Substitutions in a minibinder against a Pseudomonas type III secretion protein

The target was a type III secretion protein from an unclassified Pseudomonas.

Target sequence: MDAQLNQQCATLRAMSSAEAAQWLLREYPAASPASAVALQLIPHRSWQRSEQRLLAEHYLTLSFASARPYQAFCSIMPTRVLADWVAQRLPQSPRDRSLLAYLLLPTLKQNTRTERDAEAMERLAQALRDKAESDPEHTADE

Starting binder sequence: QKKLTYKELYELYDKIQKKYKDHPELMNPGMPDNPEDMSEKNFQAAQEILLKQMKEIKKELKK

All structures and binding effects described here were computed, not measured.

1. K41→Y and E48→L altered the binder's third helix, where K41 lay against target R95 and E48 formed a salt bridge with it. Placed in the starting design, the pair shifted predicted binding very unfavorably. No reliable pose emerged, and the starting design remained the incumbent. Leucine cannot pair with arginine's charge, which may have contributed.

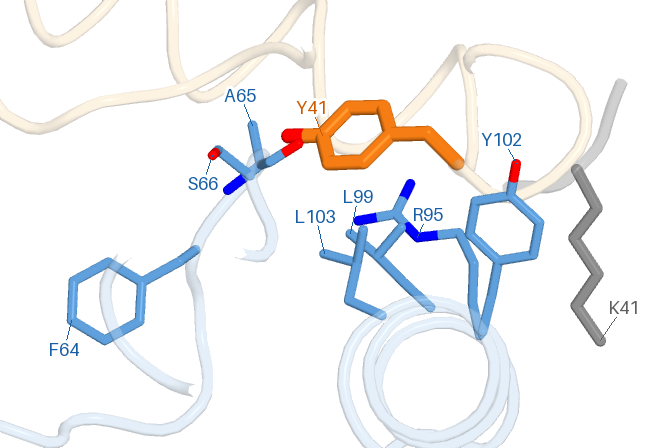
K41→Y near target R95, L99 and Y102, with the old side chain gray, the new one orange and target residues blue. In every panel, a dashed line is a polar contact in that particular model; the text goes by what most predictions agree on, which may be fewer bonds.

2. E25→D shortened a second-helix residue resting on target V37, and E48→D shortened the partner of target R95. Calculations indicated that the variant strongly disfavored complex formation, leaving its placement uncertain. Both charges were conserved, so reach may have mattered.

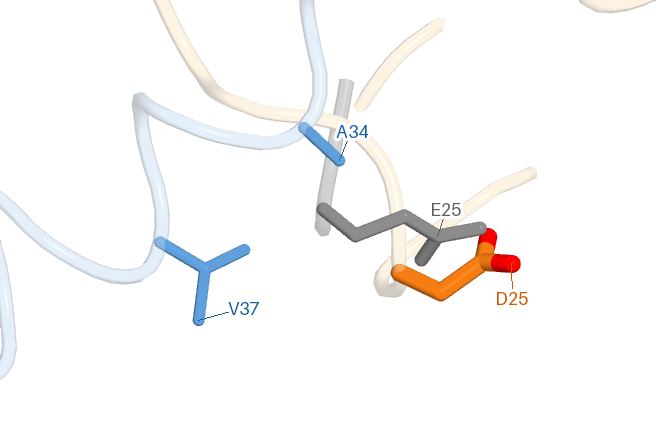
E25→D beside target A34 and V37.

3. L26→D replaced a second-helix leucine touching target P33, while P32→A replaced a loop proline touching target A65. Predicted affinity fell sharply, and the binder found no settled position. A carboxylate suits a nonpolar contact poorly, and alanine may have loosened the loop.

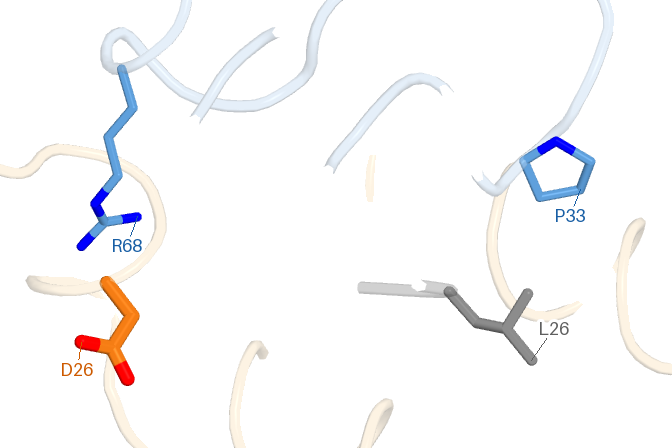
L26→D with target P33 and R68.

4. E25→V and P32→T changed the contacts with target V37 and A65. They came with N42→D, at a third-helix residue that nestled against target S98 and L99, hydrogen-bonding to the serine and the leucine's backbone. In the incumbent, the set shifted modelled binding far for the worse, without a credible pose. Aspartate lacks asparagine's side-chain hydrogen-bond donor, one possible cause.

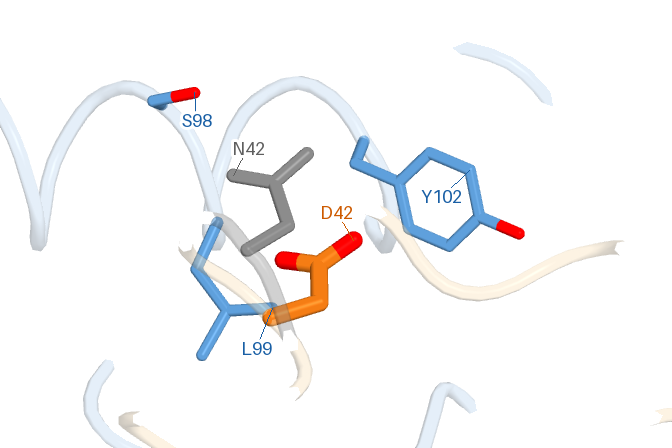
N42→D beside target S98, L99 and Y102.

5. D33→P removed the loop's salt-bridge partner for target R68, while D37→A and E56→R changed residues that only grazed target Y102 and P33, respectively. The calculations weighed heavily against complex formation and left the arrangement unresolved. Losing the ion pair was a plausible cause, as was proline's constraint on the backbone.

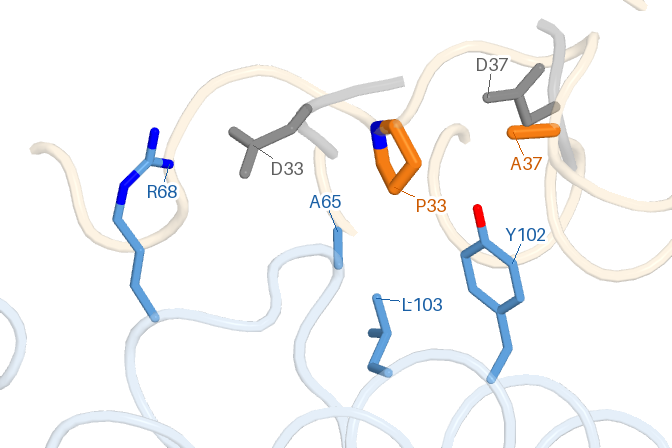
D33→P and D37→A near target R68 and Y102.

6. E25→L changed the contact with target V37, E48→K reversed the charge facing target R95, and I49→L reshaped a third-helix residue seated on target S63, F64 and A65. Expected affinity dropped steeply, and no dependable complex was obtained. Repulsion between lysine and arginine could have played a part.

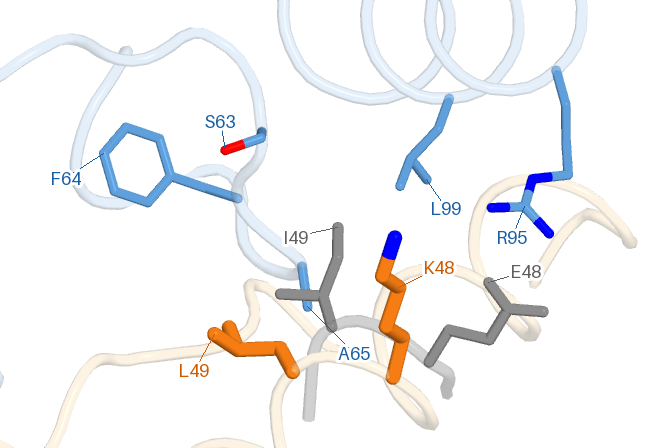
I49→L and E48→K near target S63, F64, A65 and R95.

7. E25→I and K41→Y replaced residues lying on target V37 and R95, and N42→Q lengthened the amide bonded to target S98 and L99. Introduced together, they moved predicted binding strongly in the unfavorable direction. No trustworthy pose was available to explain why, although K41→Y had also appeared in the first variant.

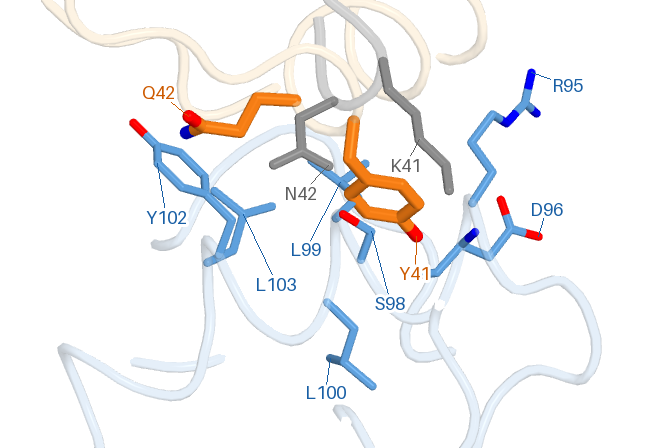
N42→Q and K41→Y near target R95, S98, L99 and Y102.

8. E25→Q neutralized the residue on target V37. In the loop, M31→Q replaced a methionine skimming target A65, S66 and R68, and M38→Y replaced one resting on target Y102. Calculations indicated a much less favorable complex of uncertain geometry. A rigid ring may have fitted less readily than flexible methionine.

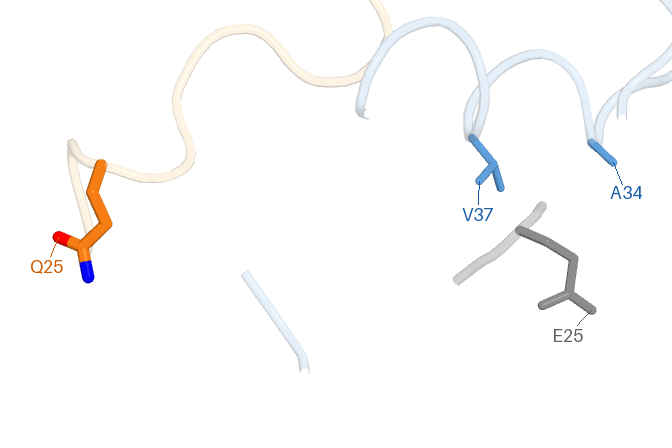
E25→Q beside target A34 and V37.

9. N28→F enlarged a second-helix residue that brushed target A36 and F64, and A45→S added a hydroxyl where the third helix met target R95 and L99. The pair greatly lowered predicted affinity and yielded no convincing pose. Crowding by the ring or a polar group against leucine might have been responsible.

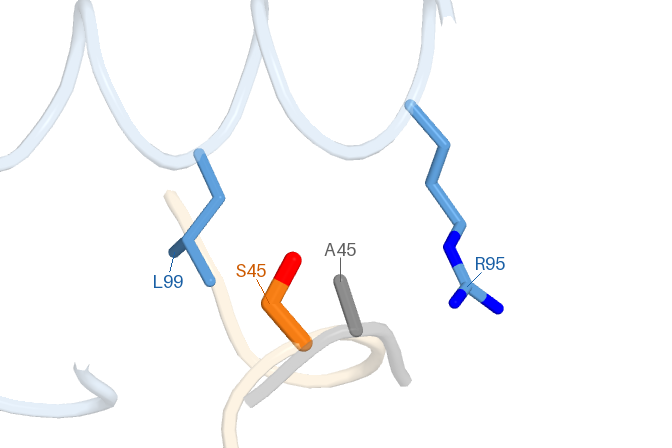
A45→S facing target R95 and L99.

10. M27→R changed a second-helix residue without lasting target contact, and E48→Q removed the charge paired with target R95. In the incumbent, they shifted computed binding very unfavorably, with no clear placement. Every replacement of E48 had now accompanied a loss, suggesting that both charge and length mattered, although none was made alone.

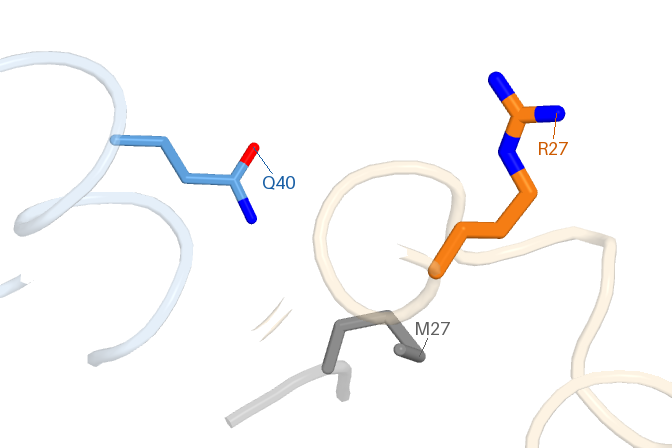
M27→R near target Q40.

11. E25→F replaced the residue on target V37. P29→Y replaced a second-helix proline that lay against target F64 and P69 and made backbone hydrogen bonds with S66 and R68, and E56→A trimmed a residue grazing target P33. Calculations indicated that this variant favored complex formation, and it became the incumbent. F25 reached target L5 and Q40, while Y29 lay on target L39 and P69, keeping the backbone bond to S66. A56 still only grazed target P33. Elsewhere, binder N34 gained a backbone hydrogen bond with target Y102, and binder I57 met target P33. The rings probably covered surface that smaller side chains could not, but no substitution could be credited individually.

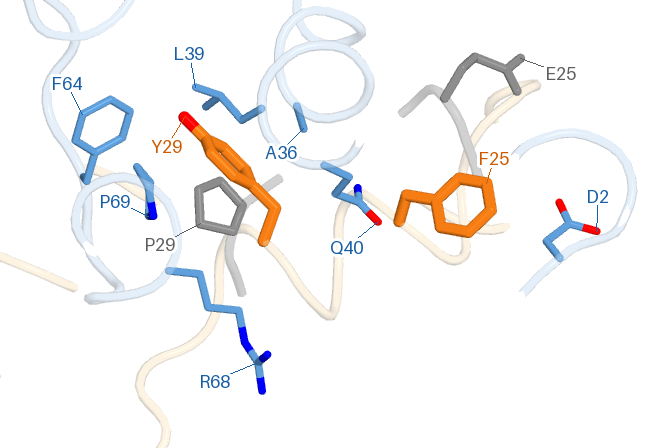
P29→Y and E25→F with target L39, Q40, F64 and P69.

12. N34→D charged the loop residue newly bonded to target Y102, and E60→F changed a third-helix residue lightly touching target S32 and P33. Predicted affinity fell far below the incumbent's, and the pose became unreliable. Since a backbone bond need not depend on the side chain, the contacts offered no clear explanation.

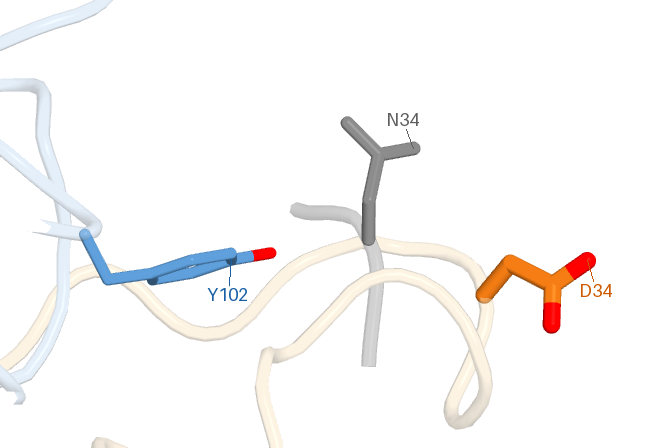
N34→D beside target Y102.

13. N42→Q extended the amide bonded to target S98 and L99, and Q44→L changed a third-helix residue with no persistent target contact. Placed in the incumbent, the pair shifted predicted binding favorably, and both were carried forward. Q42 hydrogen-bonded to the side chain and backbone of target S98 and lay against L99 and Y102, though the backbone bond to L99 was gone. L44 just reached target R95. Glutamine's length may have helped, or leucine may have steadied the helix. N42→Q had also been in the seventh variant, so any benefit apparently depended on the accompanying residues.

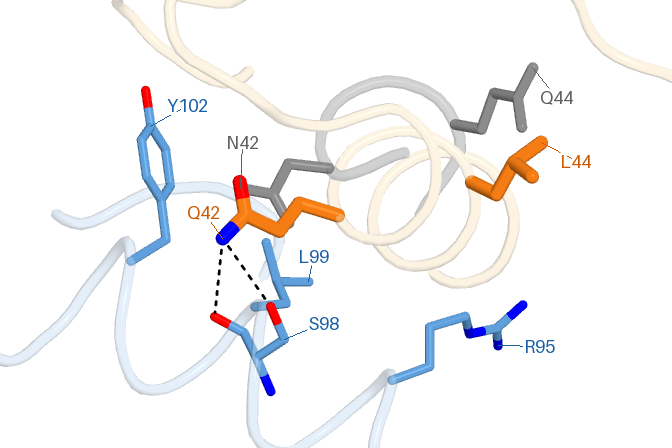
N42→Q and Q44→L with target R95, S98, L99 and Y102.

14. M38→Y and K41→T replaced residues resting on target Y102 and R95, and Q42→T shortened the hydrogen-bonding partner of target S98. The calculations strongly disfavored this complex and could not place the binder securely. Threonine is short and poorly suited to helices, so it may have sacrificed both reach and stability.

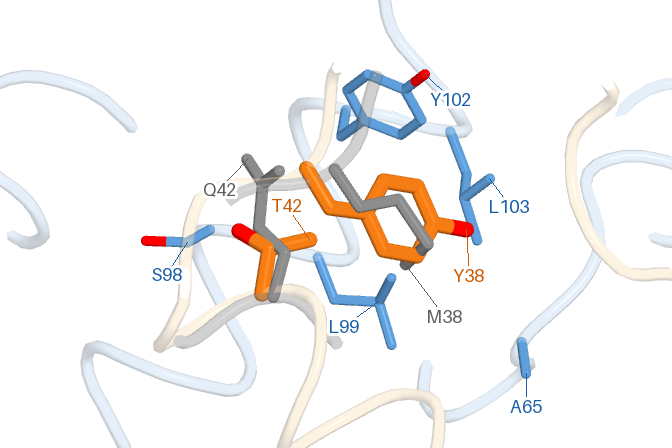
Q42→T and M38→Y near target S98, L99 and Y102.

15. P32→I, D33→W and N34→L rewrote the loop stretch that touched target A65, paired with target R68 and bonded to target Y102. Expected affinity was much reduced, and no well-defined complex formed in the model. As in the fifth variant, the salt-bridging aspartate was removed, and the loop's shape may also have changed.

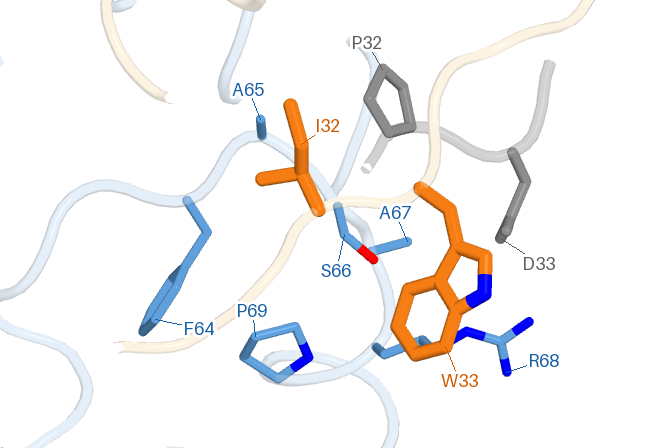
D33→W and P32→I near target A65, S66 and R68.

16. Y29→P and L44→Q restored starting residues. Y29 had by then been lying against target L39, Q40, R68 and P69, whereas L44 only brushed target R95. In the incumbent, the reversions shifted predicted binding sharply downward and left the pose in doubt. The tyrosine's broader contact made it the likelier cause, though the effects were not separated.

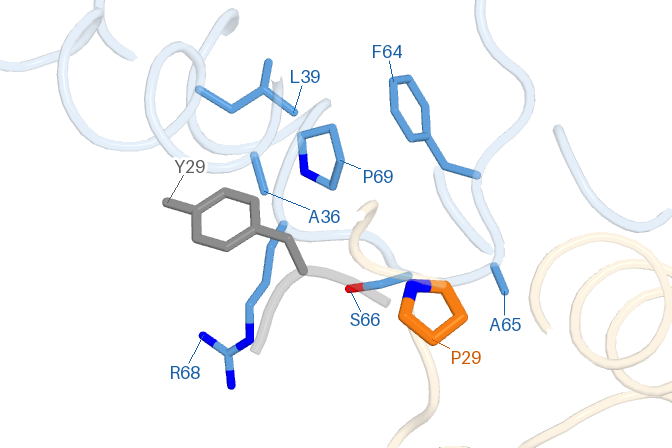
Y29→P near target L39, F64, R68 and P69.

17. Q1→I changed the binder's first residue, which had no stable target contact, and M38→A cut back the methionine on target Y102. Calculations indicated that complex formation was strongly disfavored, again without a reliable pose. Lost packing against the tyrosine seemed the more likely reason.

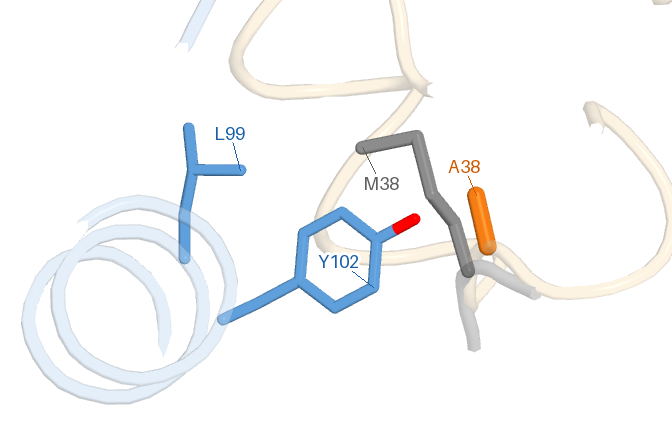
M38→A beside target L99 and Y102.

The best design overall was the thirteenth variant, carrying E25→F, P29→Y, N42→Q, Q44→L and E56→A. It was predicted to bind far better than the starting design, with a confidently modelled interface.

Final binder sequence: QKKLTYKELYELYDKIQKKYKDHPFLMNYGMPDNPEDMSEKQFLAAQEILLKQMKAIKKELKK

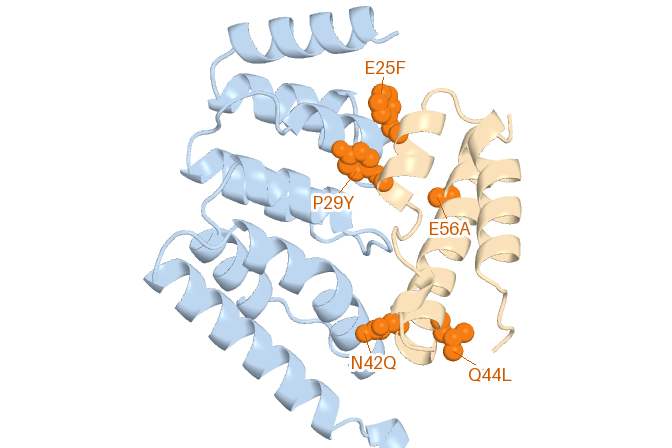
The final complex, with the target pale blue, the binder pale orange and side chains differing from the start as orange spheres.

The predictions favored aromatic side chains at binder positions 25 and 29, covering target L5, V37 and Q40 and target L39, Q40, R68 and P69, respectively. They also favored keeping acidic partners for the target's arginines, binder D33 for R68 and binder E48 for R95, with binder K41 alongside the latter. Around target S98, L99 and Y102, the preferred combination was glutamine at binder position 42, methionine at 38 and the backbone bond from N34. Nonpolar binder residues P32, A45, A46, I49 and L50 covered target S63 to A65 and L99, while binder Y20 and I57 met target P33.

The predictions argued against removing those acidic groups, shortening the one at 48, exchanging M38 for alanine or tyrosine, or replacing the loop's P32. Because substitutions always came in groups, these preferences were inferences from combinations rather than established effects of single residues.